# Substitutions in a minibinder against ZapA

The target was cell division protein ZapA from Sporolituus thermophilus DSM 23256.

Target sequence: MEKHETYTIKNTCGYYEYVHHVMADIAETVSMLSQVVRNLELIKADIDELAEENEELASELRKVLAVGLEKVLNVR

Starting binder sequence: MSLERILSIIESLGKQIAKLEVIIELQKKDPKDMTDEERDEIVAKIVKKRKEEAGELIAEVIRIYNRKKKEKQ

All structures and outcomes were computed predictions, and none was measured.

## Step 1: leucine in place of Ile17, tyrosine in place of Lys49

Binder Ile17 rested against target Leu73 and Val75, while Lys49 had no steady partner. The variant ranked worse than the starting sequence. Leu17 shifted to target Val72 and Leu73, and three contacts elsewhere disappeared, suggesting that altered branching disturbed the fit.

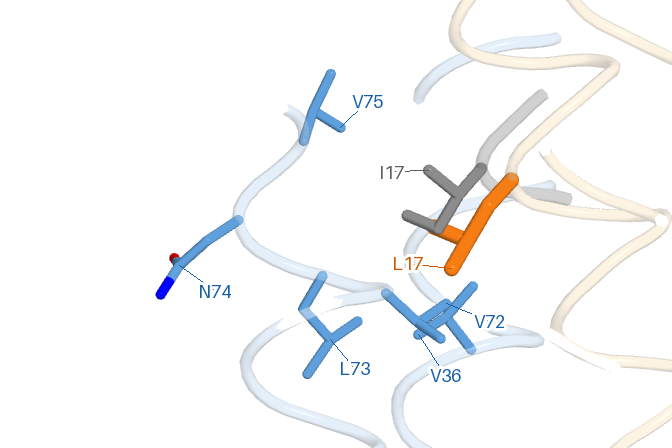
Leucine (orange) in place of Ile17 (gray), with target Val72, Leu73 and Val75 (blue). Each close-up shows one of several predicted models, with close polar atoms joined by dashes; a bond that most other predictions lack is treated as absent in the text.

## Step 2: glutamine in place of Lys19, tyrosine in place of Leu57

Binder Lys19 touched target Met32, and binder Leu57 nestled among target Leu65, Gly68, Leu69 and Val72. This pair ranked far worse. No reliable complex was predicted, though tyrosine may have been too bulky for the hollow over the glycine.

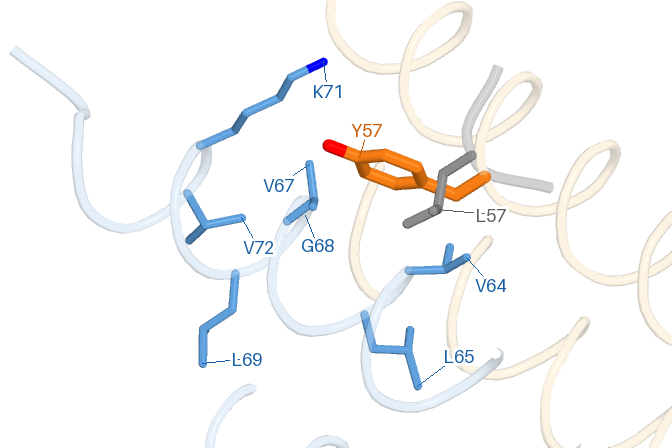
Tyrosine in place of binder Leu57, with target Gly68, Leu69 and Val72.

## Step 3: asparagine in place of Ile6, isoleucine in place of Leu20

Binder Ile6 met target Ile43 and Asp46, and Leu20 met target Thr29 and Met32. The result ranked worse. Ile20 added target Leu33, but Asn6 only grazed its partners, so lost hydrophobic packing was a plausible cause.

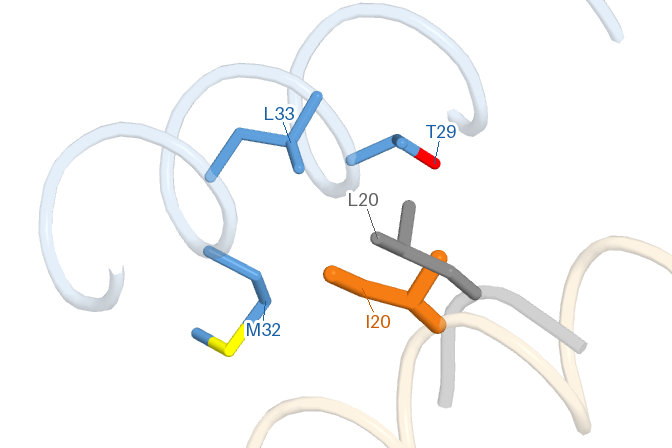
Isoleucine in place of Leu20, with target Thr29, Met32 and Leu33.

## Step 4: asparagine in place of Gln27, leucine in place of Val61

Binder Gln27 scarcely reached target Asp25, and Val61 touched target Leu61. The design ranked better and became the parent sequence. Asn27 hydrogen-bonded to that aspartate, while the longer leucine reached target Val64 and Leu65. Either could have supplied the gain.

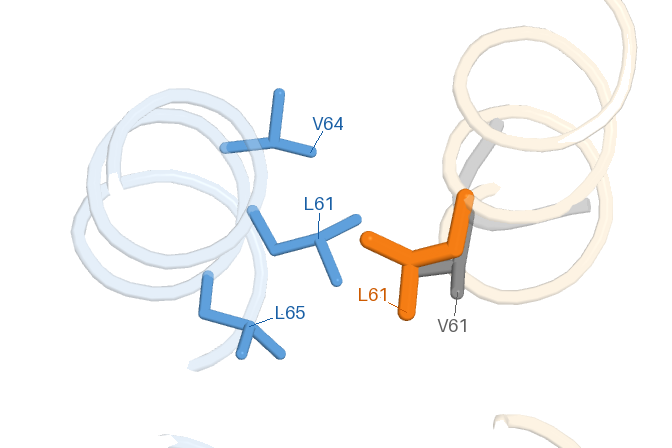
Leucine in place of Val61, with target Leu61, Val64 and Leu65.

## Step 5: isoleucine in place of Glu53, tyrosine in place of Leu57

Binder Glu53 lay against target Lys71, and binder Leu57 against target Gly68, Leu69 and Val72. The variant ranked far worse than the parent sequence. As in step 2, the binder could not be placed reliably, casting suspicion on the shared tyrosine.

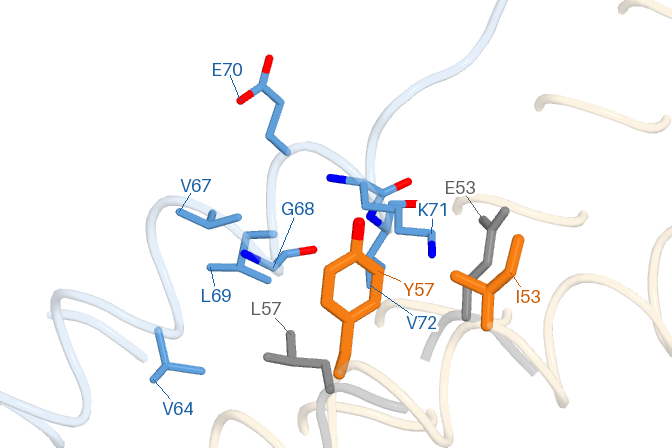
Binder Ile53 and Tyr57 overlaid on the parent's pose, with target Gly68, Lys71 and Val72.

## Step 6: valine in place of Gly14, lysine in place of Ile64

Binder Gly14 brushed target Val72, and Ile64 covered target Leu61 and Val64. Together the substitutions ranked far worse. Lys64 kept only target Val64, and Val14 met target Val72 as binder Leu57 lost it. Crowding, or charge on a nonpolar patch, may have been responsible.

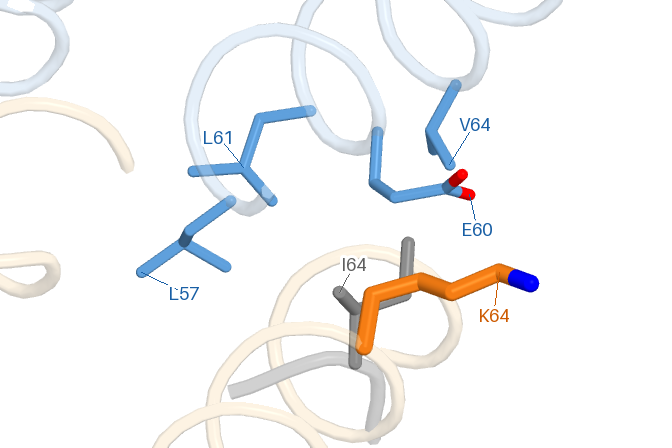
Lysine in place of Ile64, with target Glu60, Leu61 and Val64.

## Step 7: lysine in place of Arg5, leucine in place of Ile23

Binder Arg5 formed a salt bridge with target Asp46, and Ile23 contacted target Asp25 and Glu28. These conservative substitutions ranked worse. Lys5 lost the bridge, perhaps through its shorter reach, and Leu23 retained only target Asp25.

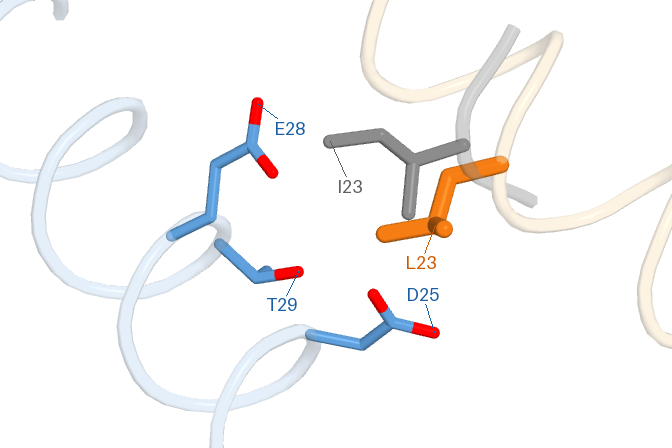
Leucine in place of Ile23, with target Asp25, Glu28 and Thr29.

## Step 8: lysine in place of Ser2, tyrosine in place of Ile9

Binder Ser2 had no lasting contact, while Ile9 touched target Asn39, Leu42 and Ile43. Ranking better, this variant became the parent sequence. Lys2 formed a salt bridge with target Glu49, and Tyr9 lay against target Leu42 and Ile43. The charge pair may have helped, as may new contacts from binder Leu13 and Gln16.

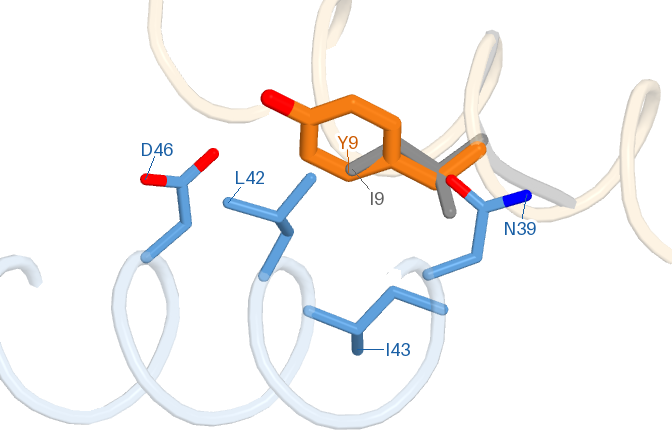
Tyrosine in place of Ile9, with target Asn39, Leu42 and Ile43.

## Step 9: phenylalanine in place of Leu13, methionine in place of Leu57

Binder Leu13 sat among target Val36, Asn39 and Leu40, and binder Leu57 over target Gly68, Leu69 and Val72. The design ranked far worse. Without a dependable pose, contacts could not explain why, though either site may have needed leucine's shape.

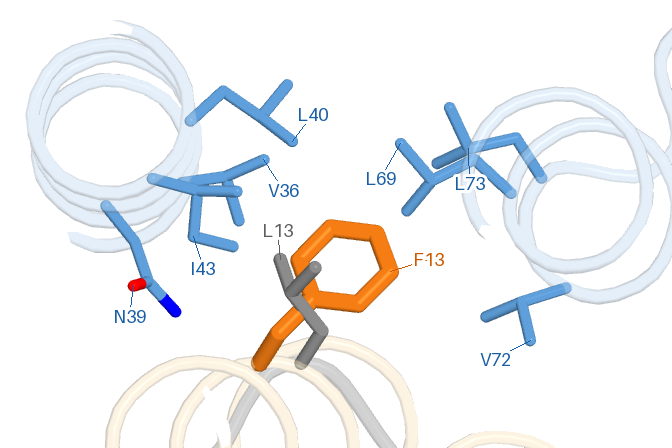
Phenylalanine in place of Leu13, with target Val36, Asn39 and Leu40.

## Step 10: phenylalanine in place of Ile10, histidine in place of Lys19

Binder Ile10 lightly touched target Ile43 and Leu65, and Lys19 lay along target Glu28 and Met32. This combination ranked far worse. Its placement was uncertain, leaving a crowded ring or lost positive charge as guesses.

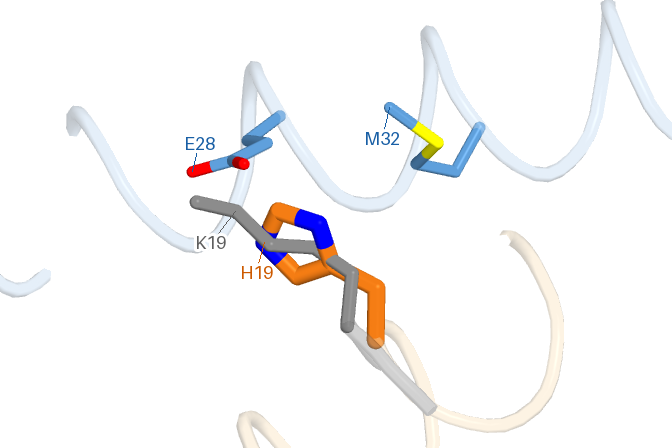
Histidine in place of Lys19, with target Glu28 and Met32.

## Step 11: isoleucine in place of Tyr9, lysine in place of Ile23

Binder Tyr9 contacted target Leu42 and Ile43, and Ile23 contacted target Asp25 and Glu28. The variant ranked about the same and was not kept. Lys23 formed salt bridges with both acids and Ile9 regained target Asn39, but losses at binder Leu13, Gln16 and Leu20 possibly offset this.

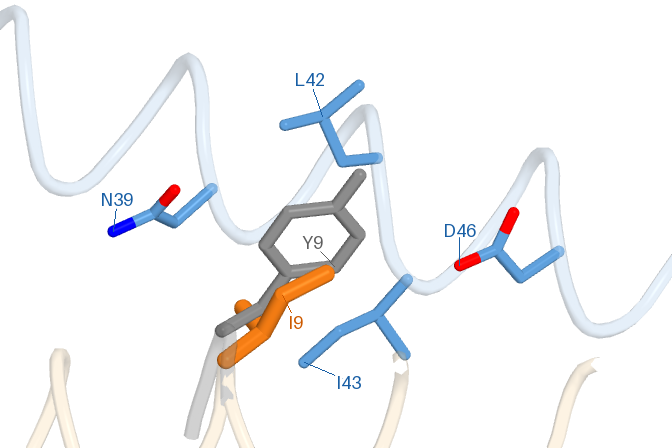
Isoleucine in place of Tyr9, with target Asn39, Leu42 and Ile43.

## Step 12: arginine in place of Lys19, glutamine in place of Lys72

Binder Lys19 touched target Glu28 and Met32, whereas Lys72 hardly reached target Asn54. The pair ranked better and entered the parent sequence. Arg19 kept the methionine contact and formed a salt bridge with the glutamate, while Gln72 hydrogen-bonded to the asparagine. Either polar link could explain the improvement.

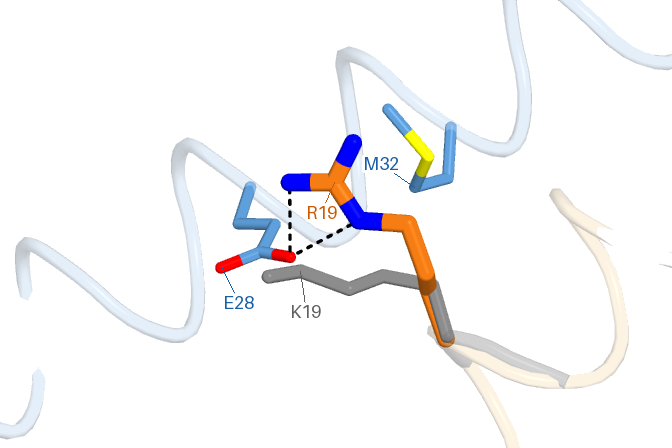
Arginine in place of Lys19, with target Glu28 and Met32.

## Step 13: tyrosine in place of Asp30, valine in place of Ala54

Asp30, in a binder loop, had no steady partner, and Ala54 skimmed target Val72. The result ranked worse. Tyr30 reached target Tyr18 and Val54 met target Val72, but binder Glu53 and Leu57 each lost a contact, suggesting that valine crowded its neighbours.

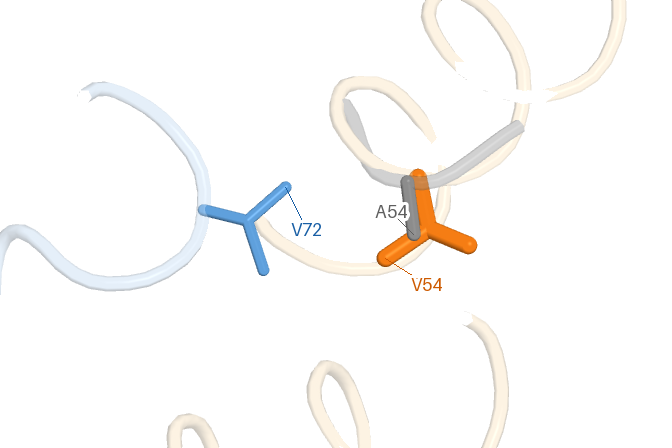
Valine in place of Ala54, with target Val72.

## Step 14: serine in place of Arg50, phenylalanine in place of Ala54

Binder Arg50 hydrogen-bonded to the backbone of target Val72, a residue that binder Ala54 just brushed. This variant ranked far worse. Phe54 gained packing against target Leu69 and Val72, but Ser50 made no lasting contact. The missing bond or the ring's bulk probably outweighed that gain.

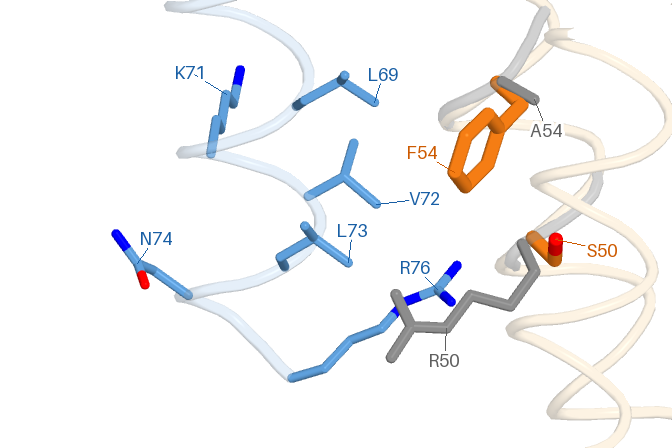
Serine in place of Arg50 and phenylalanine in place of Ala54, with target Leu69 and Val72.

## Step 15: isoleucine in place of Tyr9, glutamate in place of Arg19

Binder Tyr9 now touched target Asn39, Leu42 and Ile43, and Arg19 paired with target Glu28 beside Met32. The design ranked worse. Ile9 kept all three partners, but Glu19 retained only the methionine, pointing to charge reversal as the likelier cause.

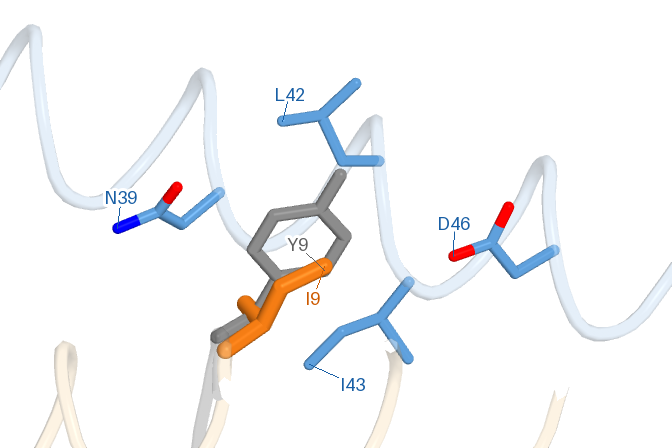
Isoleucine in place of Tyr9, with target Asn39, Leu42 and Ile43.

## Step 16: serine in place of Leu61, leucine in place of Tyr65

Binder Leu61 covered target Leu61, Val64 and Leu65, and binder Tyr65 leaned on target Leu57. The smaller side chains ranked far worse. Serine made only glancing contacts and the new leucine no steady ones, presumably leaving this hydrophobic strip poorly covered.

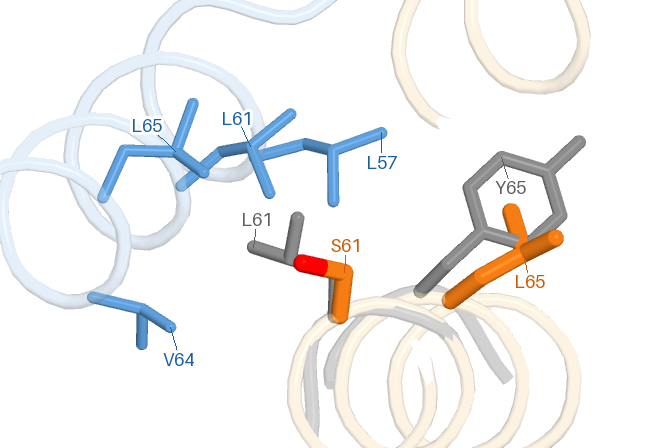
Serine in place of binder Leu61 and leucine in place of Tyr65, with target Leu57, Leu61 and Leu65.

## Step 17: tyrosine in place of both Ile23 and Glu56

Binder Ile23 met target Asp25 and Glu28, and binder Glu56 formed a salt bridge with target Lys71. The variant ranked worse. Tyr23 kept only target Asp25, and Tyr56 found no steady partner. The lost bridge, or lost hydrogen bonds from binder Gln16, may have contributed.

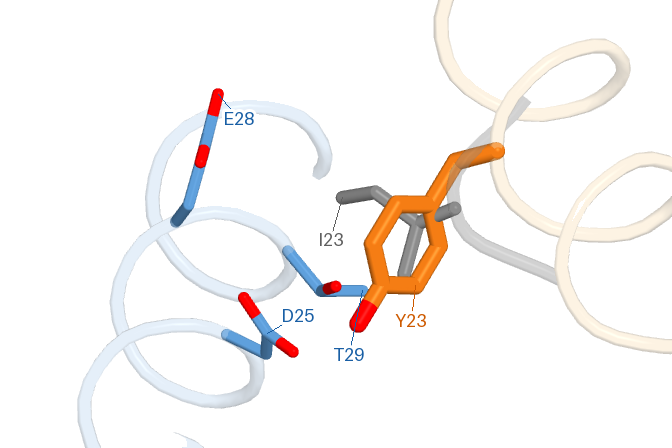
Tyrosine in place of Ile23, with target Asp25, Glu28 and Thr29.

## The final design

The best design came from step 12 and ranked far better than the start, with a confidently predicted interface. It carried the new residues Lys2, Tyr9, Arg19, Asn27, Leu61 and Gln72.

Final sequence: MKLERILSYIESLGKQIARLEVIIELNKKDPKDMTDEERDEIVAKIVKKRKEEAGELIAELIRIYNRKKKEQQ

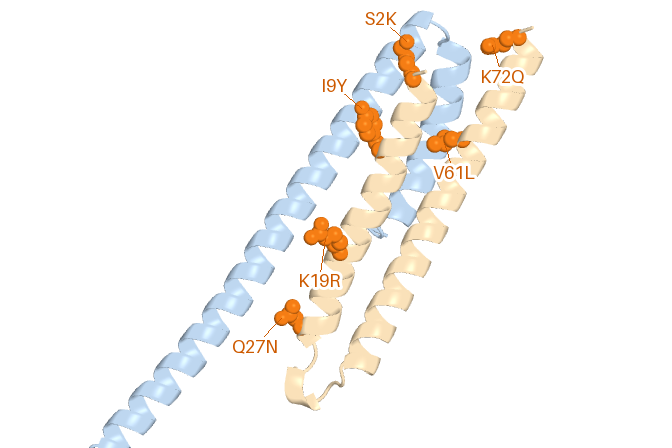
The final complex, with the target pale blue, the binder pale orange and substituted side chains as orange spheres.

## What ZapA wanted from a binder

The predictions favored a hydrophobic core spanning both binder helices: isoleucine at 6, 17 and 64, leucine at 13, 57 and 61, and tyrosine at 65. Position 9 appeared to accept tyrosine or isoleucine.

Around that core they favored complementary polar groups. Binder Lys2, Arg5 and Arg19 faced target acids, and binder Glu56 faced target Lys71. Binder Gln16, Asn27, Arg50 and Gln72 supplied hydrogen bonds.

They disfavored aromatic rings at binder positions 10, 13 and 57, added bulk at 14 and 54, polar residues at 6, 61 and 64, and negative charge at 19. Because the substitutions came in pairs, each preference remained an inference.